# Tuning a minibinder against a minor tail protein

The target is a minor tail protein.

Target sequence: MTPPDGKYRKAYQGERVLTADRKVIAEGMRVFTNNLDRGTVDLSRAEFEWHAGENRYVLWFDVLVDHDYRGEPMWPRRPQMQSDDRVTTTFQGKAA

Starting binder: SNMSNEEIKSILEHYKKETQKVLESNASKEEIKAFAEKLIDVKNEVQERSRFNPDKSLVDYAIDSLFDMRSELKKKYLRVQAEEQQ

All structures and binding changes here are computational predictions, not measurements.

## 1. I63M

Replacing the binder's I63 with methionine improves predicted affinity over the starting design. The isoleucine, on helix 3, rests against target Y69, while the methionine only grazes target Y69 and N35.

That lighter contact hardly explains the gain, which may come from adjustments nearby. Binder I40, K43 and R51 now meet target Q80, N35 and R86, respectively, although binder N44 loses target N35. This variant becomes the baseline, the design on which new replacements are made.

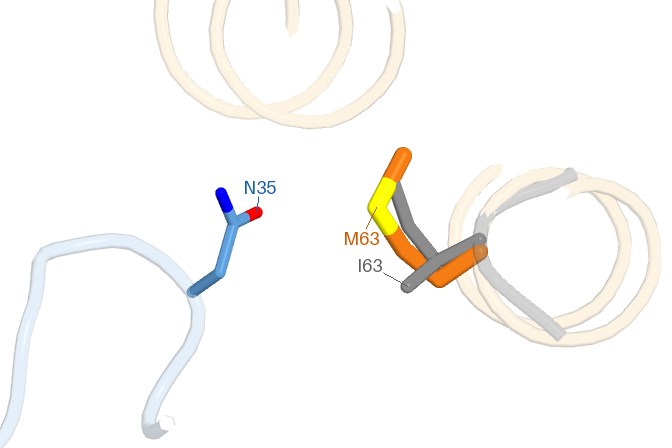
I63M beside target N35, with the old side chain in gray, the new one in orange and the target in blue. The close-ups each come from a single predicted structure, whose polar contacts are dashed; the text follows the consensus of the predictions, so the two can differ.

## 2. I40R + D41P

With I40R + D41P, the design is predicted to bind far more weakly, and it cannot be placed reliably on the target. In the baseline, binder I40 nestles against target M74, P76 and Q80, and binder D41 forms a salt bridge with target R78. Arginine brings charge to a largely nonpolar patch, while proline removes the acid and may distort helix 2. Either could be costly.

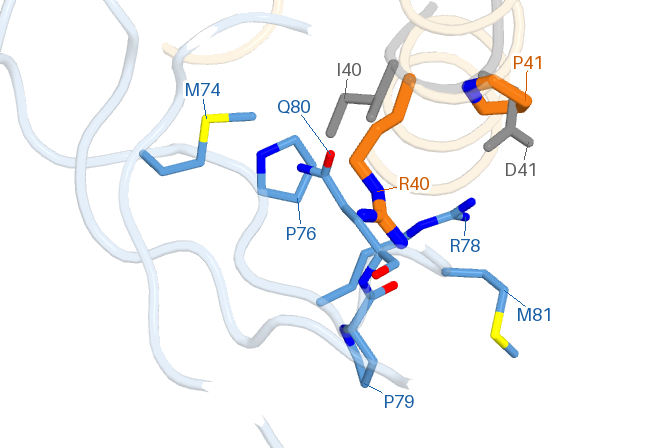
I40R + D41P on the earlier pose, near target M74, P76, R78 and Q80.

## 3. E37I + D64H

The binder bearing E37I + D64H outperforms the baseline in the predictions. On helix 2, E37 touches target P76 and R78; isoleucine keeps only P76, whose nonpolar ring plausibly suits it. On helix 3, D64 hydrogen-bonds to target Y69 and forms a salt bridge with target R70, whereas histidine lies against that arginine and hydrogen-bonds to it.

Among other shifts, binder N44 gains a backbone hydrogen bond with target N35, and binder K43 settles against target Y69. Neither replacement can be credited alone, and both join the baseline.

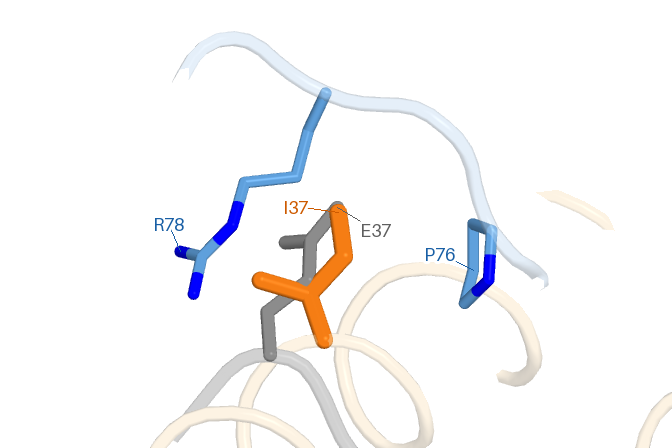
E37I with target P76 and R78.

## 4. K74W

The K74W variant shows much poorer predicted binding, with no trustworthy bound structure. Binder K74, on helix 3, lies against target W75. Lysine's flexible hydrocarbon stem can fit along an aromatic ring, and a rigid tryptophan may be too bulky for the same space.

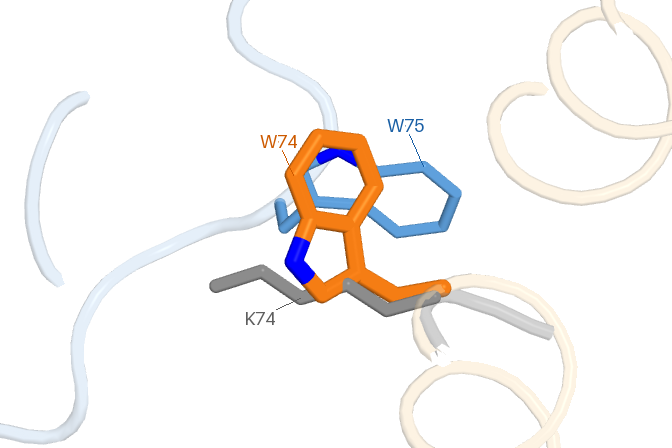
K74W on the earlier pose, beside target W75.

## 5. K33L + K74G

Together, K33L + K74G sharply decrease computed affinity and leave the binding mode uncertain. The binder's K33 normally leans on target P76, and its K74 on target W75. Glycine offers no side chain for packing and tends to destabilize helices, making it a natural suspect, though the leucine's share is unknown.

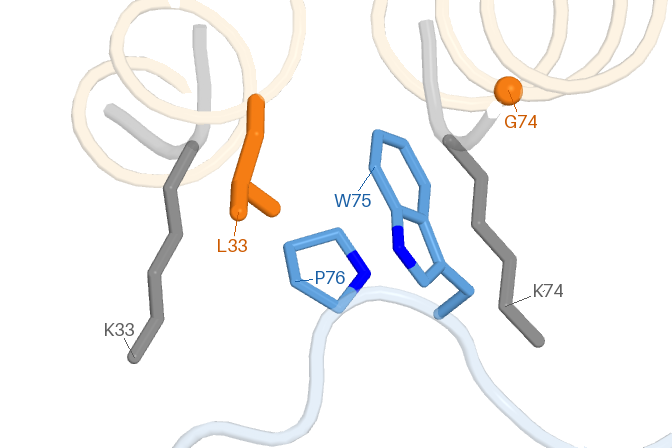
K33L + K74G with target W75 and P76.

## 6. I37Y + N44L

Against the target, I37Y + N44L is predicted to perform far worse than the baseline. Tyrosine keeps the contact with target P76, reaches target R78 and hydrogen-bonds to the backbone of target R77. Leucine touches target N35 and Q80, but the backbone hydrogen bond between binder N44 and target N35 is gone, and binder K43 parts from target Y69. Those losses may outweigh the added contacts.

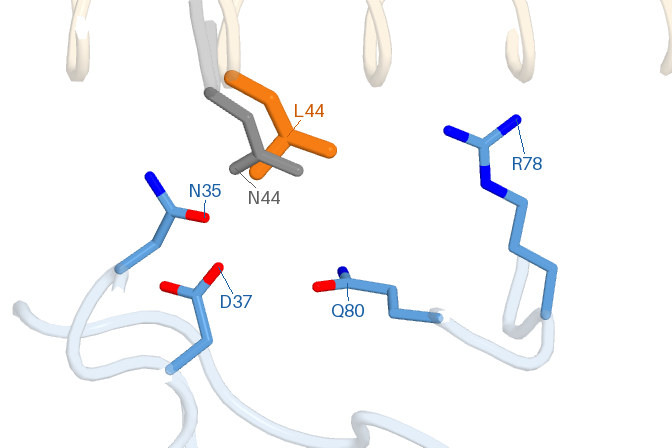
N44L among target N35, D37, R78 and Q80.

## 7. K33F + E48Y

The pair K33F + E48Y weakens predicted affinity. Both replacements put aromatic rings on helix 2. Phenylalanine sits against target P76 as the lysine does, and tyrosine, like the glutamate, only skims target N34 and N35. These unchanged contacts do not explain the decline.

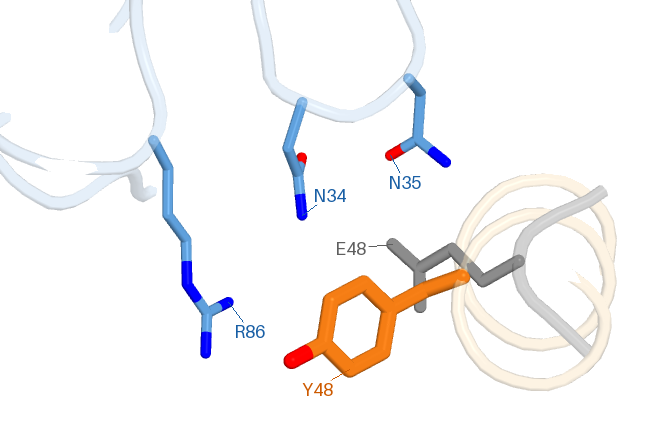
E48Y near target N34, N35 and R86.

## 8. H64D + F67D

Once H64D + F67D is introduced, the design becomes a weaker binder in the model. Restoring binder D64 recovers its salt bridge with target R70 and its hydrogen bond to target Y69. One turn along helix 3, F67 rests on target E72, whereas D67 meets target Y69 instead. Binder I40 also loses target M74 and P76.

The restored polar bonds apparently cannot offset the lost packing, and extra acids may be unwelcome near target E72.

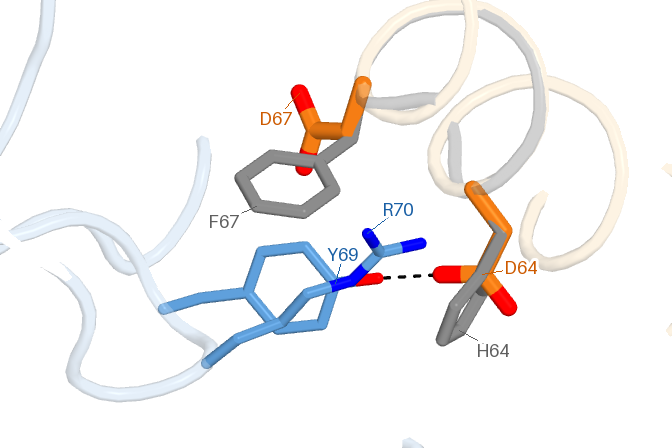
H64D + F67D with target Y69 and R70.

## 9. I37Y + K74I

The binder carrying I37Y + K74I falls far short of the baseline in predicted binding, and no dependable complex emerges. The replacements disturb binder I37, which meets target P76, and binder K74, which meets target W75. Branched isoleucine may lack lysine's reach, but I37Y also appears in variant 6, so the cause stays open.

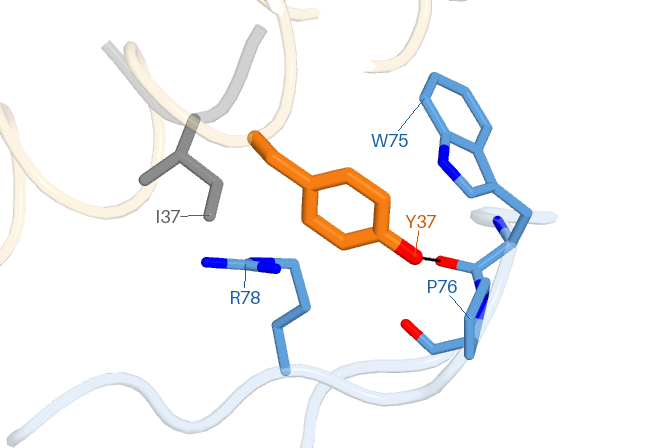
I37Y near target W75, P76 and R78.

## 10. I11T + Q47H

The I11T + Q47H variant shows much poorer computed binding. Binder position 11, on helix 1, has no lasting contact with the target before or after. Binder Q47, on helix 2, lies against target N35 and hydrogen-bonds to its backbone and side chain. Histidine gives this up and touches target N34 instead.

The binder also shifts. Its R51 gains a salt bridge with target D85 but comes close to the like charge of target R86.

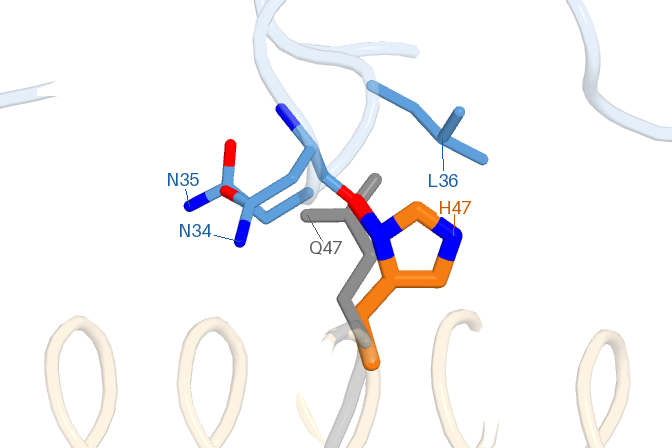
Q47H with target N34, N35 and L36.

## 11. A36M + N44L

Within the binder, A36M + N44L greatly decreases expected affinity, leaving no convincing fit. The small binder A36 tucks against target W75 and P76, where methionine may not have room. Leucine again replaces the binder's polar N44 beside target N35. Their separate effects cannot be told apart.

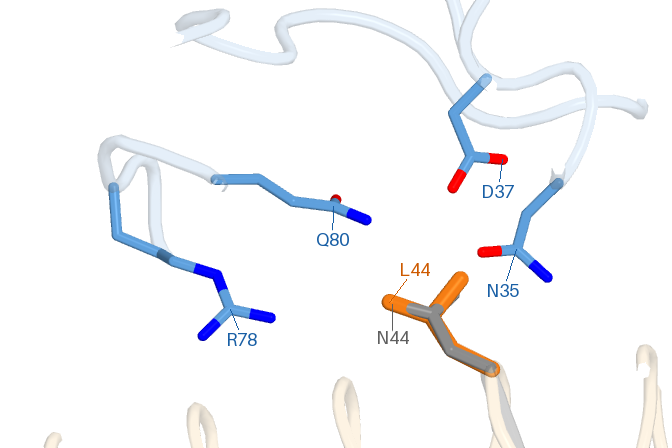
N44L on the earlier pose, with target N35, D37, R78 and Q80.

## 12. I40R

On its own, I40R is predicted to perform far worse than the baseline, and its placement is unresolved. Arginine is therefore damaging even without the proline of variant 2. Binder I40 covers target M74 and P76, nonpolar side chains that probably favor a compact hydrophobic partner over a long, charged one.

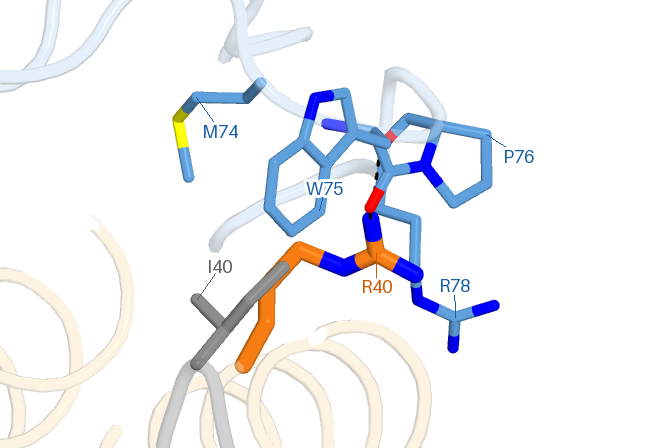
I40R with target M74, W75, P76 and R78.

## 13. Q47H

Q47H alone severely weakens predicted affinity and yields no reliable bound arrangement. A loss like that of variant 10 thus does not require I11T. Histidine can form hydrogen bonds, but its ring likely cannot reproduce the geometry with which binder Q47 engages target N35.

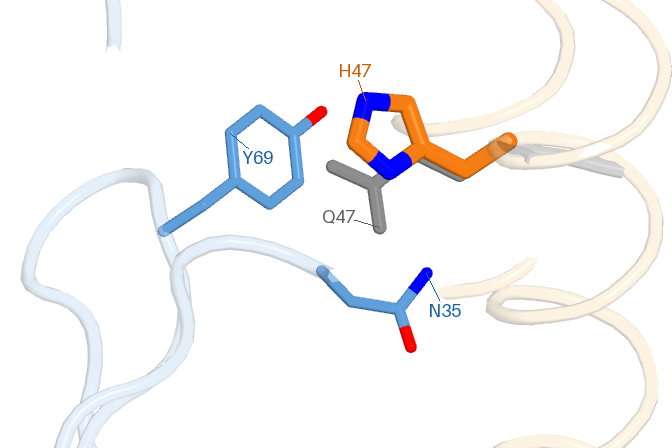
Q47H on the earlier pose, near target N35 and Y69.

## 14. Y77H

With Y77H in place, the design is expected to bind much more weakly, and its position on the target is unclear. Binder Y77, on helix 3, presses against target W75. Histidine's smaller, more polar ring probably covers that broad aromatic surface less well.

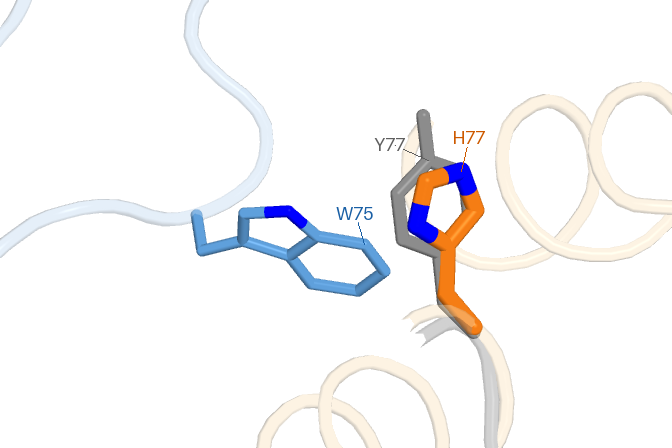
Y77H on the earlier pose, beside target W75.

## 15. A36S + H64N

The binder bearing A36S + H64N beats the baseline in predicted binding. Serine is small enough to preserve alanine's contacts with target W75 and P76. Asparagine keeps a hydrogen bond to target R70 without histidine's packing, and binder F67 now lies against that arginine. Binder I40 also gains target R78.

The improvement may reflect this closer fit among neighbors, though neither replacement is tested alone. Both enter the baseline.

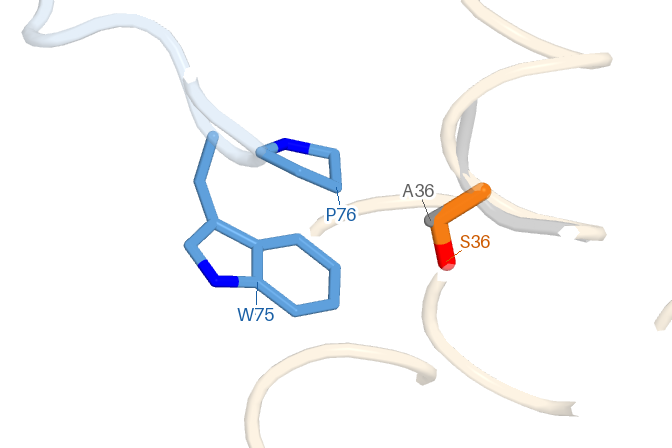
A36S with target W75 and P76.

## 16. Q47M

The Q47M variant shows poorer modelled binding than the new baseline. Methionine is similar in size to glutamine and touches target N35 and Y69, but the hydrogen bonds to N35 disappear. Binder K43 also loses target Y69. Filling the space seems insufficient at this polar site.

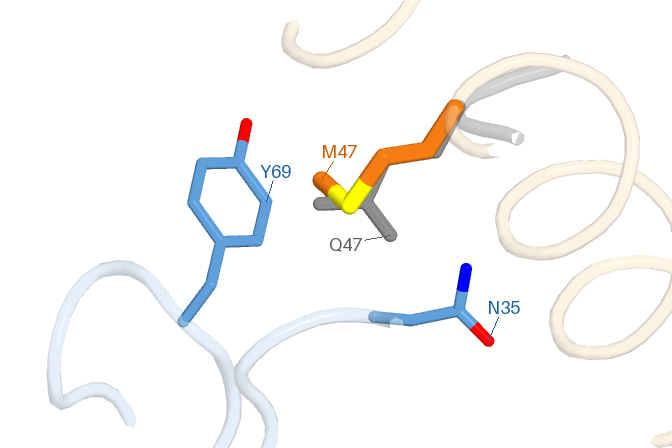
Q47M with target N35 and Y69.

## 17. Q47N

The Q47N replacement decreases the binder's predicted affinity. Asparagine retains an amide and still hydrogen-bonds to target N35, but it loses the packing and the bond to that residue's backbone. Binder K43 again separates from target Y69. With the side chain just one carbon shorter, reach appears to matter alongside chemistry.

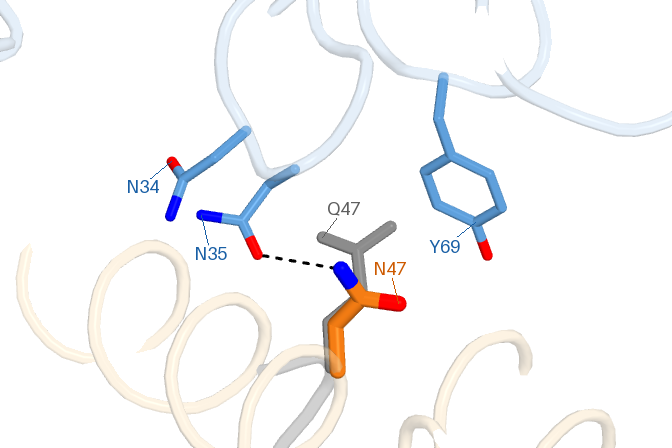
Q47N near target N34, N35 and Y69.

## 18. Q47H + Y77W

Against the target, Q47H + Y77W fares far worse than the baseline in the predictions. Histidine touches target N35, L36 and Y69 without glutamine's hydrogen bonds, and binder K43 loses target Y69. Tryptophan preserves the contact of binder Y77 with target W75. Since Q47H alone is so damaging, this says little about Y77W except that it does not rescue the variant.

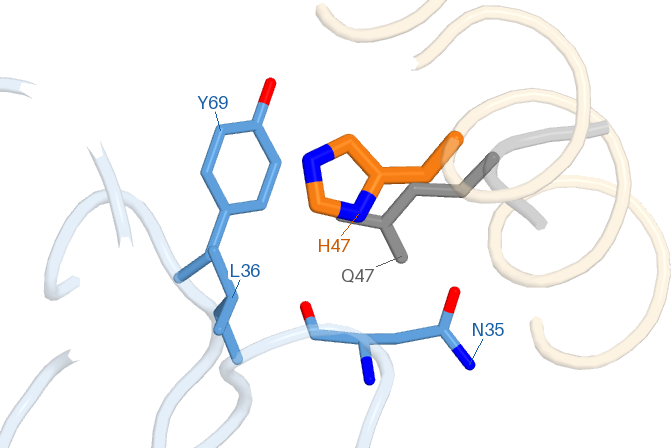
Q47H among target N35, L36 and Y69.

## 19. S36M + F67V

S36M + F67V greatly weakens predicted affinity, and no credible complex results. Methionine may again crowd target W75 and P76, where binder S36 fits. Valine, shorter than phenylalanine and less comfortable in a helix, may fail to cover target R70 and E72. Either or both could be responsible, and the baseline stands.

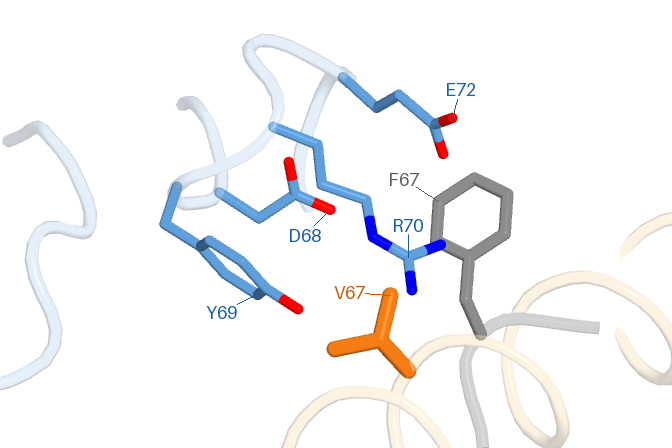
F67V with target D68, Y69, R70 and E72.

## The resulting design

The best design is variant 15, which carries A36S + E37I + I63M + D64N relative to the start. It is predicted to bind far better than the starting binder, with a confidently modelled interface.

Final binder: SNMSNEEIKSILEHYKKETQKVLESNASKEEIKAFSIKLIDVKNEVQERSRFNPDKSLVDYAMNSLFDMRSELKKKYLRVQAEEQQ

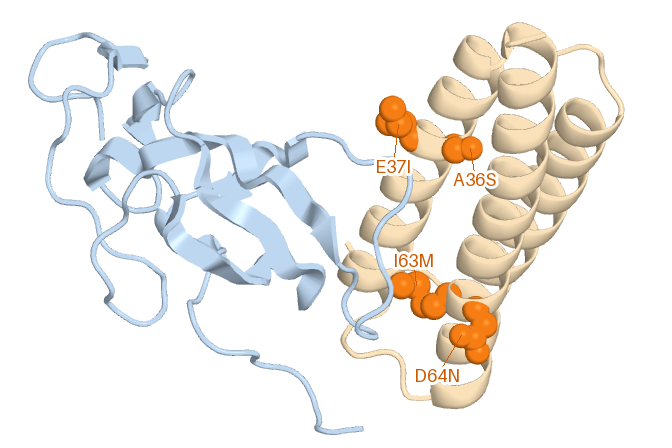
The final complex, with the target in pale blue, the binder in pale orange and the side chains that differ from the start as orange spheres.

## What this target wants from a binder

The predictions favor a binder whose helices 2 and 3 fit closely against a site made mostly of target loops.

Around target M74, W75 and P76, they favor nonpolar packing of the appropriate shape. The binder's hydrophobic I40, slender K74 and aromatic Y77 have the clearest support, as a single replacement at each brings a large loss. Paired replacements also suggest a small residue at binder position 36 and isoleucine at 37.

At target N35, they favor precisely placed hydrogen bonds. Binder Q47 does better than histidine, methionine or asparagine, apparently by combining an amide with sufficient reach. Binder N44 and E48 add polar contacts alongside it.

Near target Y69, R70 and E72, the favored binder has methionine at 63 and, on paired evidence, a neutral hydrogen-bonding residue at 64 and phenylalanine at 67. The interface also retains salt bridges from binder D41 and K43 to target R78 and D37, respectively, and a hydrogen bond from binder R70 to the backbone of target W75, although none is tested in isolation.

On the binder, the predictions argue most clearly against arginine at 40, tryptophan at 74, histidine at 77 and giving up glutamine at 47. Methionine at 36, tyrosine at 37, leucine at 44, and proline or glycine within the contacting helices also look risky, though these appear only in pairs.